Target, the minor tail protein from Wilnyevirus (possibly a single domain of it): MSWQVELTKSLDEEGIVAYDVLDSTGHSLRVDVGTRQAIEIYRRGSAIGFSILEWDETGGLISEEHHTSIGLGEPTPVTIPLLVDITTSIYSEYE
Starting nanobody (VHH), the first parent: QVQLVESGGGSVQAGGSLRLSCVASGDLSNVLLYGWFRQAPGKEREGVAALFLSLGHTYYADSVKGRFTVSLDNAKNTVYLQMNSLKPEDTALYYCAALVRELSSSGRYVYETYWGQGTQVTVSA

Predicted complex (target, then binder):
């Protein structure tokens, strides 16, 4: 089971909806926040990155800002709760 | 800044026990979690156990549940990994890690990971 599936399940238990985004670089997770923003959660090597995406009212991407990254290796049951905590901390900034 | 120094590694026969120690120093007021990770030759580093400080929750990799215990002595700023019923598959370089959550000047949280140097554990059949 991939870390994206495990994190999605754990976030759902916290009341946070995450969905898959697949592109040429692989899977990432996205969590919608605010009016036209999202947290994007992605793996890059042995790190997990968190970025904030923002769109204008027509749906054009206007910014992609790095928020933080965690270099703890492949996410496992040991590190999934940490990713949940980081996600909820970022999520609360937009409430 | 956080510094972490592991000790307690060594060689042991299968079925034996070892206790790893990790002494933390520096600014520990914002540590979110201490964790134990391991890396065997040719493999990626993997999480073994973690202690989340705010609620005292512990987490274990499935491969070590019931055999390993993580704990913290706050008075000594020392994280322990008690390893029982050791198997050859537990052979690895074991690292202590600390995750620090800091509030930046912009009012957003920044997350920093600090690693120890590692201590070798070798389990012979």
């Amino acid at each position: 089971m991939s870390w994206q599936v495990e994190l999605t399940k754990s976030l759902d238990e916290e009341g946070i909806v995450a969905y898959d985004v697949l592109d040429s670089t692989g899977h990432s997770l996205r969590v919608d926040v605010g009016t036209r923003q999202a947290i994007e959660i992605y793996r890059r090597g042995s790190a997990i990155g968190f970025s904030i995406l923002e769109w204008d009212e027509t749906g054009g991407l206007i910014s992609e800002e790095h928020h933080t990254s965690i270099g703890l290796g492949e996410p496992t049951p040991v590190t999934i709760p940490l990713l949940v905590d980081i996600t909820t901390s970022i999520y609360s900034e937009y409430e | 800044q956080v510094q972490l120094v592991e000790s307690g590694g060594g060689s042991v026969q299968a079925g034996g026990s070892l206790r790893l120690s990790c002494v933390a120093s520096g600014d520990l007021s914002n540590v979110l979690l201490y964790g134990w990770f391991r890396q065997a030759p040719g493999k990626e580093r993997e999480g073994v156990a973690a202690l989340f400080l705010s609620l005292g929750h512990t987490y274990y990799a499935d491969s070590v549940k019931g055999r390993f215990t993580v704990s913290l002595d706050n008075a000594k700023n020392t994280v322990y990994l008690q390893m029982n019923s050791l198997k050859p598959e537990d052979t690895a370089l074991y690292y202590c890690a600390a995750l620090v959550r800091e509030l930046s000047s912009s009012g957003r949280y920044v997350y920093e990971t600090y690693w120890g140097q590692g201590t070798q554990v070798t389990v012979s059949a």
Structures and binding outcomes alike were predicted from modelled complexes of target and binder, and nothing here was measured. Residues are numbered sequentially along each chain.

The first design carried three substitutions, L33Y in CDR1 with Y111F and T113L in CDR3. In the parent, binder L33 only grazed target L82, and T113 sat against L72. Y111 lay against T68, I70 and I86, with a backbone hydrogen bond to T68 and a side-chain one to S89. Assessed L33Y, Y111F and T113L together; the binder was predicted to perform about like the parent, which was kept. Y33 now rested on L82, L113 covered I70 and L72, and F111 kept its backbone bond to T68. The salt bridge from binder R101 to target D85 was gone. Added apolar contact may have offset lost polar contact, though the three changes cannot be separated here.

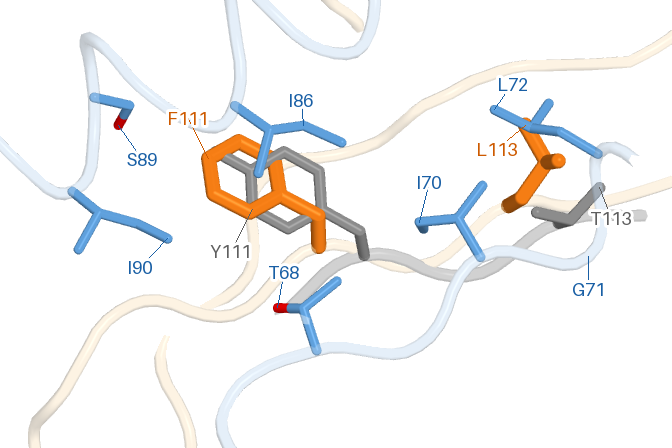
Close-up of L33Y, Y111F and T113L, with old side chains in gray, new ones in orange and target residues, including T68, I70, L72, I86 and S89, in blue. The close-ups each come from a single predicted structure, whose polar contacts are dashed; the text follows the consensus of the predictions, so the two can differ.

The next design made T113L the only substitution in the starting sequence, replacing the CDR3 threonine that touched target L72. Under the T113L variant, interaction with the target was predicted to be disfavoured, and the parent stayed. The model did not place L113 reliably, so the contacts do not explain the result.

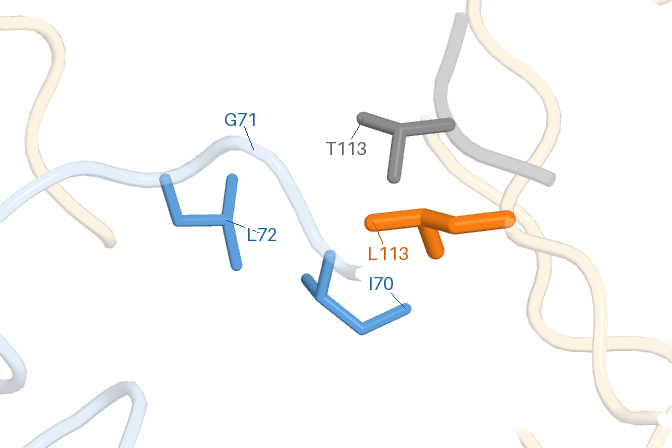
Close-up of T113L near target residues I70, G71 and L72.

Y111F was then tried by itself in the same parent. It removes the hydroxyl of Y111, the residue that contacted T68, I70 and I86 and hydrogen-bonded to S89 through its side chain. In the presence of Y111F, binding to the target appeared diminished in the prediction, and the parent was retained. No dependable placement came out for F111. Loss of the bond to S89 is a plausible cause, but the model cannot confirm it.

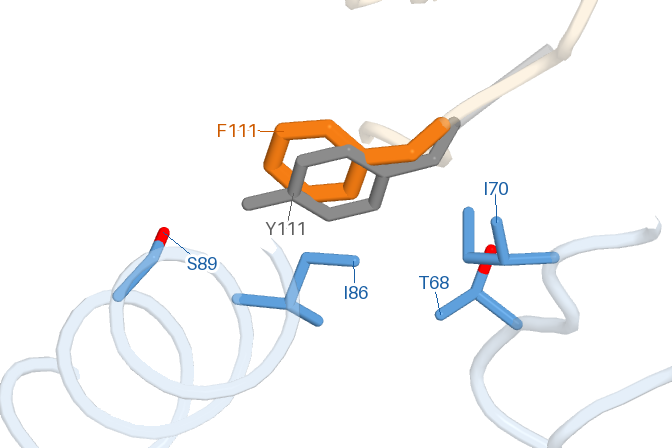
Close-up of Y111F, with the variant laid onto the earlier design's pose, near target residues T68, I70, I86 and S89.

The following design changed CDR2 with F52V. The parent's F52 lay against target D85. After F52V, the binder was predicted to bind more loosely, so the starting sequence remained the parent. Valine is smaller than phenylalanine and has no ring, which may have cost contact surface, but its position was too uncertain in the model to check.

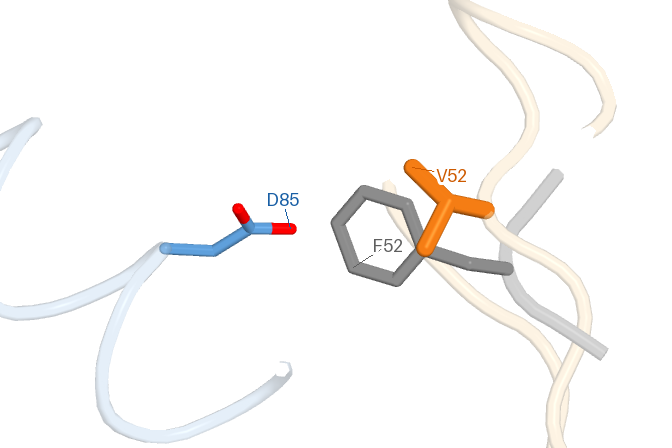
Close-up of F52V near target residue D85.

L99V shortened a CDR3 side chain that sat against target I70 and L82. Assessed L99V; the binder was predicted to outperform the parent by a wide margin, and it became the new parent. V99 kept L82 but let go of I70. Around it, binder L33 and Y111 now rested on L82, and F52 moved from D85 to P81. Y111 gave up T68 and I70. The smaller valine possibly left room for its neighbours to gather around L82.

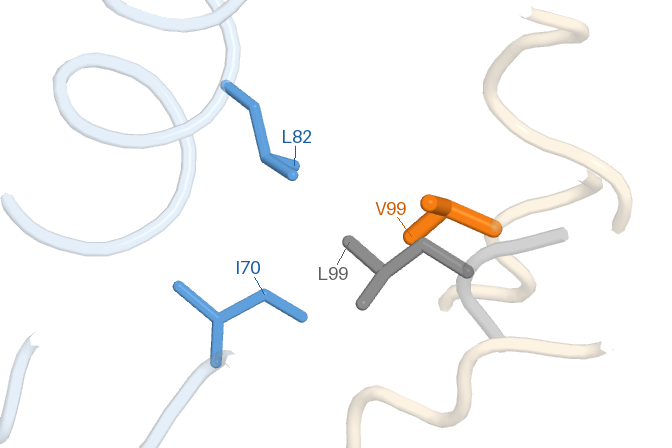
Close-up of L99V near target residues I70 and L82.

Y111F was tested again, now in the L99V parent. Here Y111 touched L82, D85 and I86, and its side chain hydrogen-bonded to S89 and to both the backbone and side chain of D85. Under the Y111F variant, interaction with the target was predicted to be strongly disfavoured, and the L99V parent was kept. The pose shifted, F111 ended against S89 and I90, and two salt bridges disappeared, R101 to D85 and R108 to E93. Without its hydroxyl, residue 111 could no longer make those side-chain hydrogen bonds, which probably contributed.

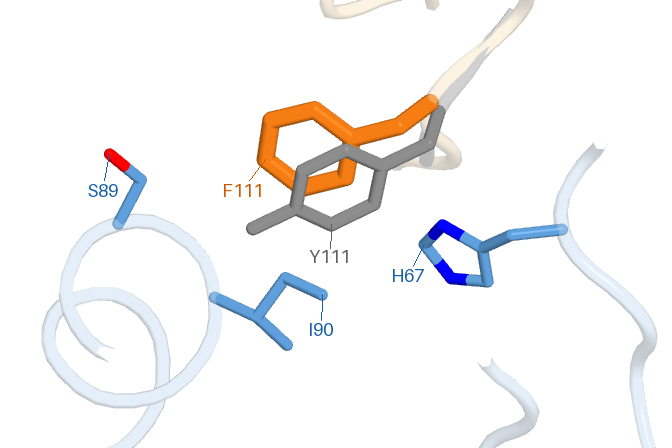
Close-up of Y111F, with the old binder laid onto the new pose, near target residues H67, S89 and I90.

The next substitution was Y109L, also in CDR3, where the parent's Y109 leaned on target S89. In the presence of Y109L, binding to the target appeared essentially unaffected in the prediction, and the parent did not change. L109 made only marginal contact with H67 and S89. The tyrosine's single contact was probably contributing little in this parent.

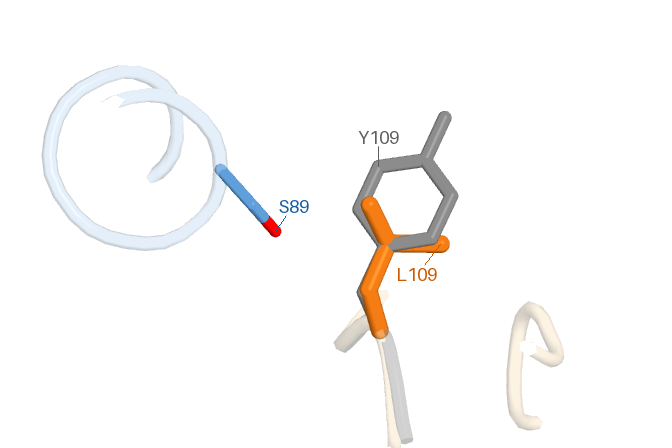
Close-up of Y109L near target residue S89.

V99I put a slightly larger branched side chain where V99 rested on target L82. After V99I, the binder was predicted to bind more loosely than the parent, which stayed in place. I99 reached both L72 and L82, yet Y111 lost its hydrogen bond to the backbone of D85. The extra bulk may have disturbed the neighbouring tyrosine.

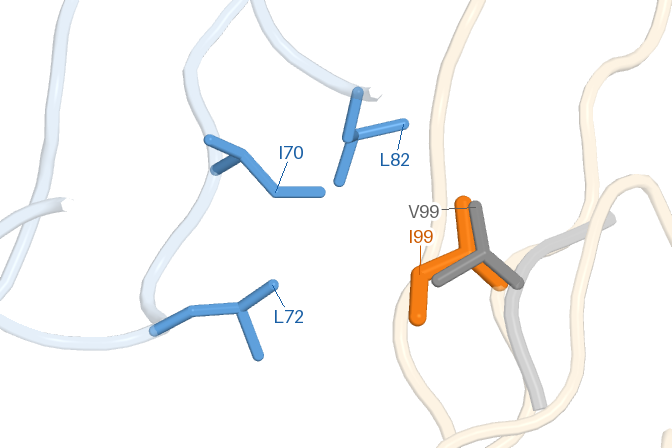
Close-up of V99I near target residues I70, L72 and L82.

Position 111 was changed once more, this time with Y111K, replacing the tyrosine that touched L82, D85 and I86 and hydrogen-bonded to D85 and S89. Assessed Y111K; the binder was predicted to underperform the parent by a wide margin, and the parent was kept. The model gave no trustworthy position for K111. Lysine has no aromatic ring and would bring a charge close to apolar L82 and I86, a likely but unconfirmed reason.

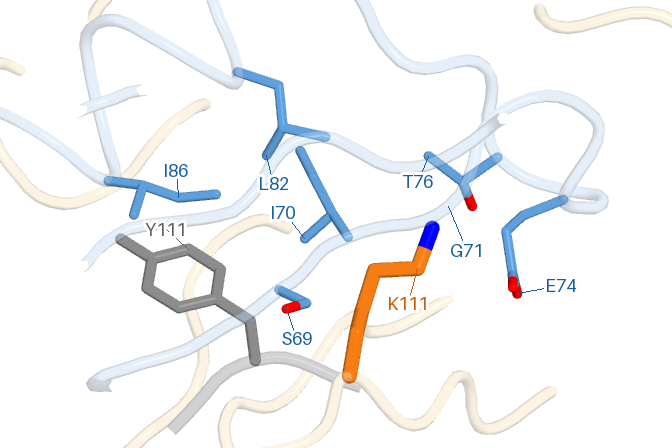
Close-up of Y111K near target residues including I70, E74, L82 and I86.

T113L returned, now in the L99V parent, where T113 made only slight contact with target I70 and L72. Under the T113L variant, interaction with the target was predicted to be favoured, and the design carrying L99V and T113L became the parent. L113 settled against both I70 and L72. A larger apolar side chain suits those two residues, although the same substitution had looked unfavourable in the starting sequence, so its value seems to depend on context.

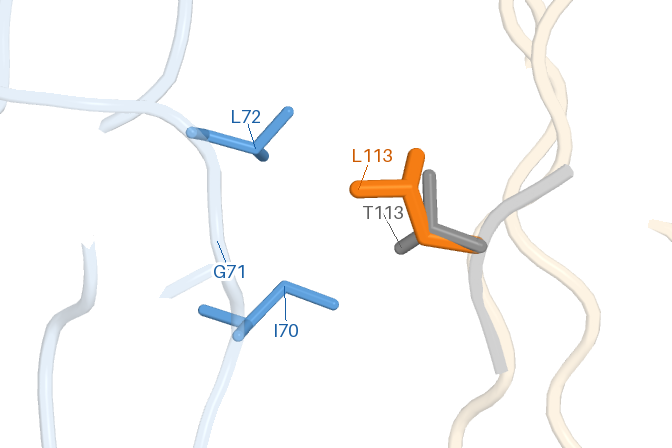
Close-up of T113L near target residues I70, G71 and L72.

Y111F was repeated in this newer parent. Y111 touched L82, D85 and I86 and hydrogen-bonded to the backbone and side chain of D85. In the presence of Y111F, binding to the target appeared about the same in the prediction, and the parent was kept. F111 lay against I86 and S89, while binder Y109 gained contact with E93, including a backbone hydrogen bond. R108 lost its hydrogen bond to H67. The new contacts at Y109 may have made up for the missing hydroxyl.

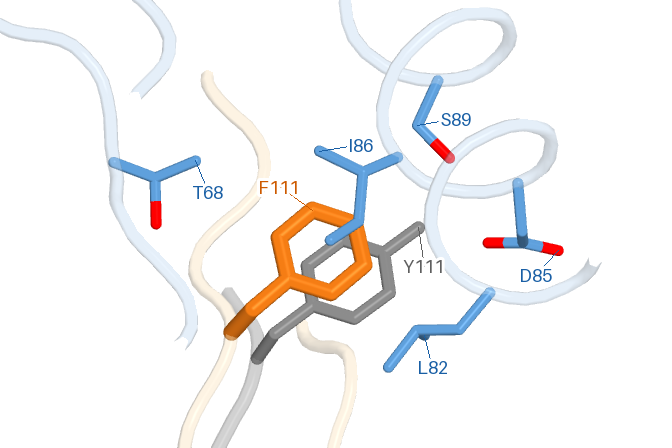
Close-up of Y111F near target residues T68, L82, D85, I86 and S89.

The next design combined L33Y, L53P and Y111F. In the parent, L33 rested on target L82, L53 in CDR2 had no lasting target contact, and Y111 held L82, D85 and I86. After L33Y, L53P and Y111F, the binder was predicted to bind tighter, and all three substitutions were carried into the new parent. The side chain of Y33 hydrogen-bonded to the backbone of V78 while still touching L82, and F111 lay against T68 and I86. P53 remained off the target. R101 exchanged its salt bridge with D85 for a hydrogen bond to S89. Since Y111F alone had been about neutral in this parent, the gain probably needed L33Y, L53P or the combination, but no variant isolates which.

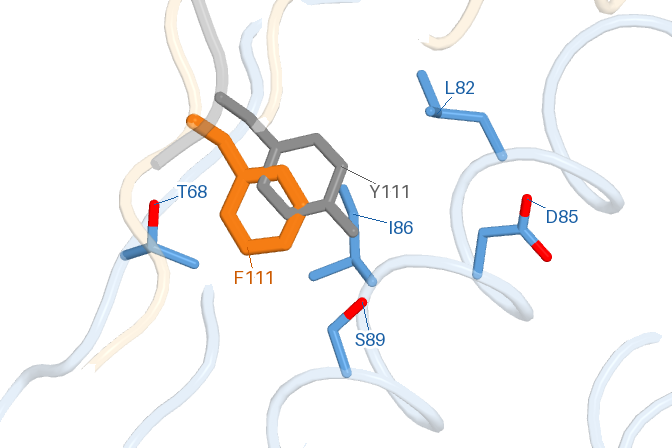
Close-up of the Y111F change in the combined design, near target residues T68, L82, D85, I86 and S89.

F111L kept position 111 apolar but removed the ring that touched target T68 and I86. Assessed F111L; the binder was predicted to fall far short of the parent, which was kept. L111 still met I86 and made a backbone hydrogen bond to T68. Elsewhere, L32 lost L82 and D85, and Y109 lost S89. Leucine lacks the flat aromatic surface of phenylalanine, which may be what this position needs.

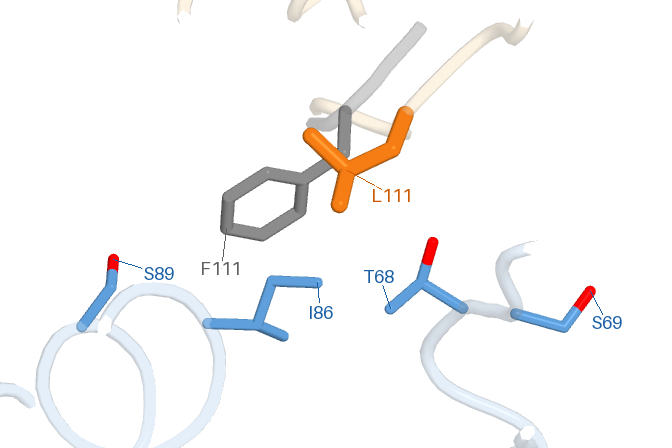
Close-up of F111L near target residues T68, S69, I86 and S89.

L113F enlarged the side chain that covered target I70, G71 and L72. Under the L113F variant, interaction with the target was predicted to be disfavoured, and the parent was retained. F113 held no stable contact with the target, V99 lost I70, and R108 lost its hydrogen bond to the backbone of H67. The ring is probably too bulky for the space leucine filled.

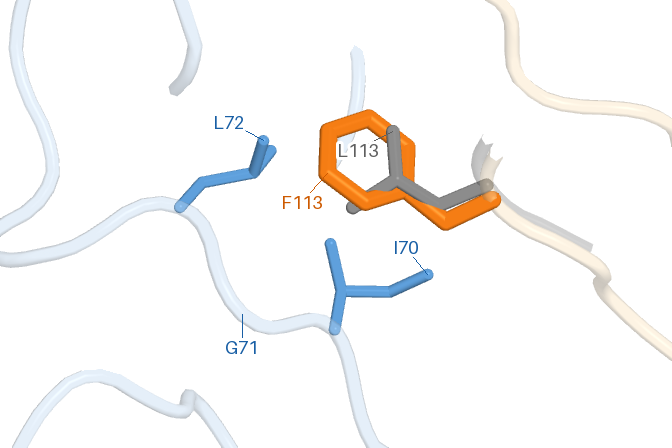
Close-up of L113F near target residues I70, G71 and L72.

H57S altered a CDR2 residue that had no lasting contact with the target. In the presence of H57S, binding to the target appeared practically unaffected in the prediction, and the parent stayed. S57 made no lasting contact either, which fits the small effect.

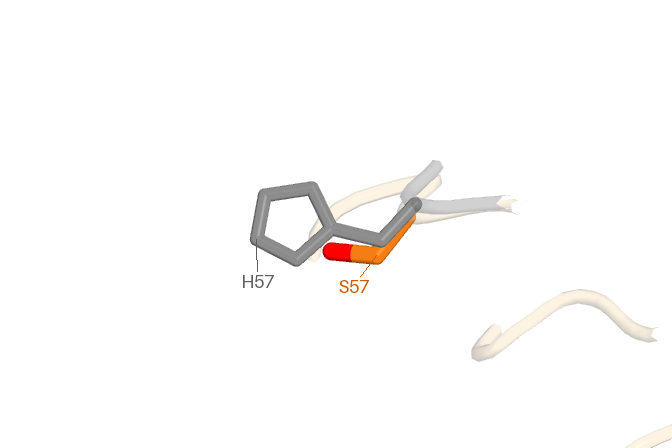
Close-up of H57S, where no target residue is close enough to be drawn.

R101Y replaced the CDR3 arginine that hydrogen-bonded to target S89. After R101Y, the binder was predicted to bind much more loosely, and the parent was kept. Y101 hydrogen-bonded to E93 instead. Y33 lost the backbone of V78, V99 lost I70, and R108 lost the backbone of H67. Tyrosine also lacks arginine's positive charge, which may matter near acidic D85 and E93.

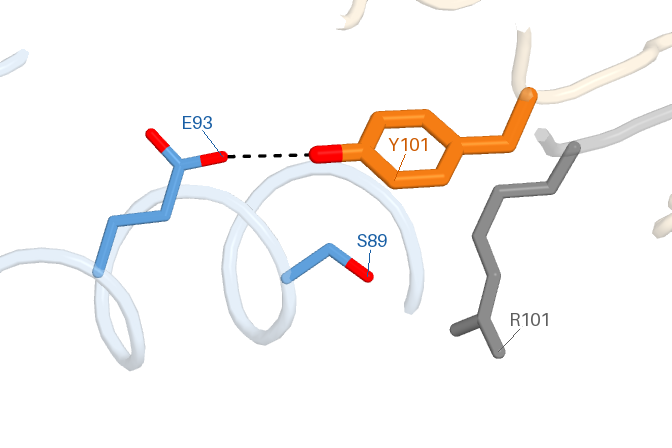
Close-up of R101Y near target residues S89 and E93.

The best design overall was therefore the parent carrying L33Y, L53P, L99V, Y111F and T113L, predicted to bind far better than the starting nanobody: QVQLVESGGGSVQAGGSLRLSCVASGDLSNVLYYGWFRQAPGKEREGVAALFPSLGHTYYADSVKGRFTVSLDNAKNTVYLQMNSLKPEDTALYYCAAVVRELSSSGRYVFELYWGQGTQVTVSA

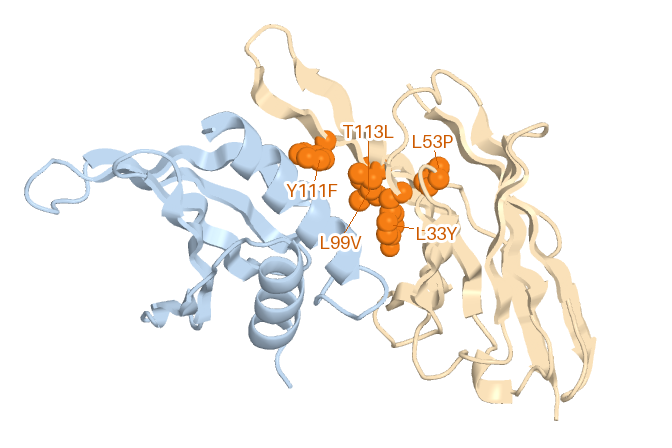
The whole final complex, with the target in pale blue, the binder in pale orange and the side chains that differ from the start as orange spheres.

This target offers an apolar surface, with I70, L72, P81, L82 and I86 prominent, beside acidic E65, D85 and E93. The predictions favor a compact valine at binder position 99, over both leucine and isoleucine. At 113 they favor leucine once V99 is present, and phenylalanine looks too large. Position 111 wants an aromatic side chain, since lysine and leucine both fared badly. Whether tyrosine or phenylalanine is better there depends on the rest of the binder: losing the hydroxyl was costly in the earlier parents and about neutral once L113 was in place. Arginine is favored at 101 over tyrosine, and phenylalanine at 52 over valine, though the latter was tested only in the starting sequence. Y33 makes useful-looking contacts with V78 and L82, but it was only ever tried alongside other changes. R108, which bridges to E65 and hydrogen-bonds to the backbone of H66 and H67 in the final model, was never varied and seems worth keeping. Position 57 appears tolerant. Position 109 did too, but Y109 has since gained contacts with E93, so that tolerance may no longer hold.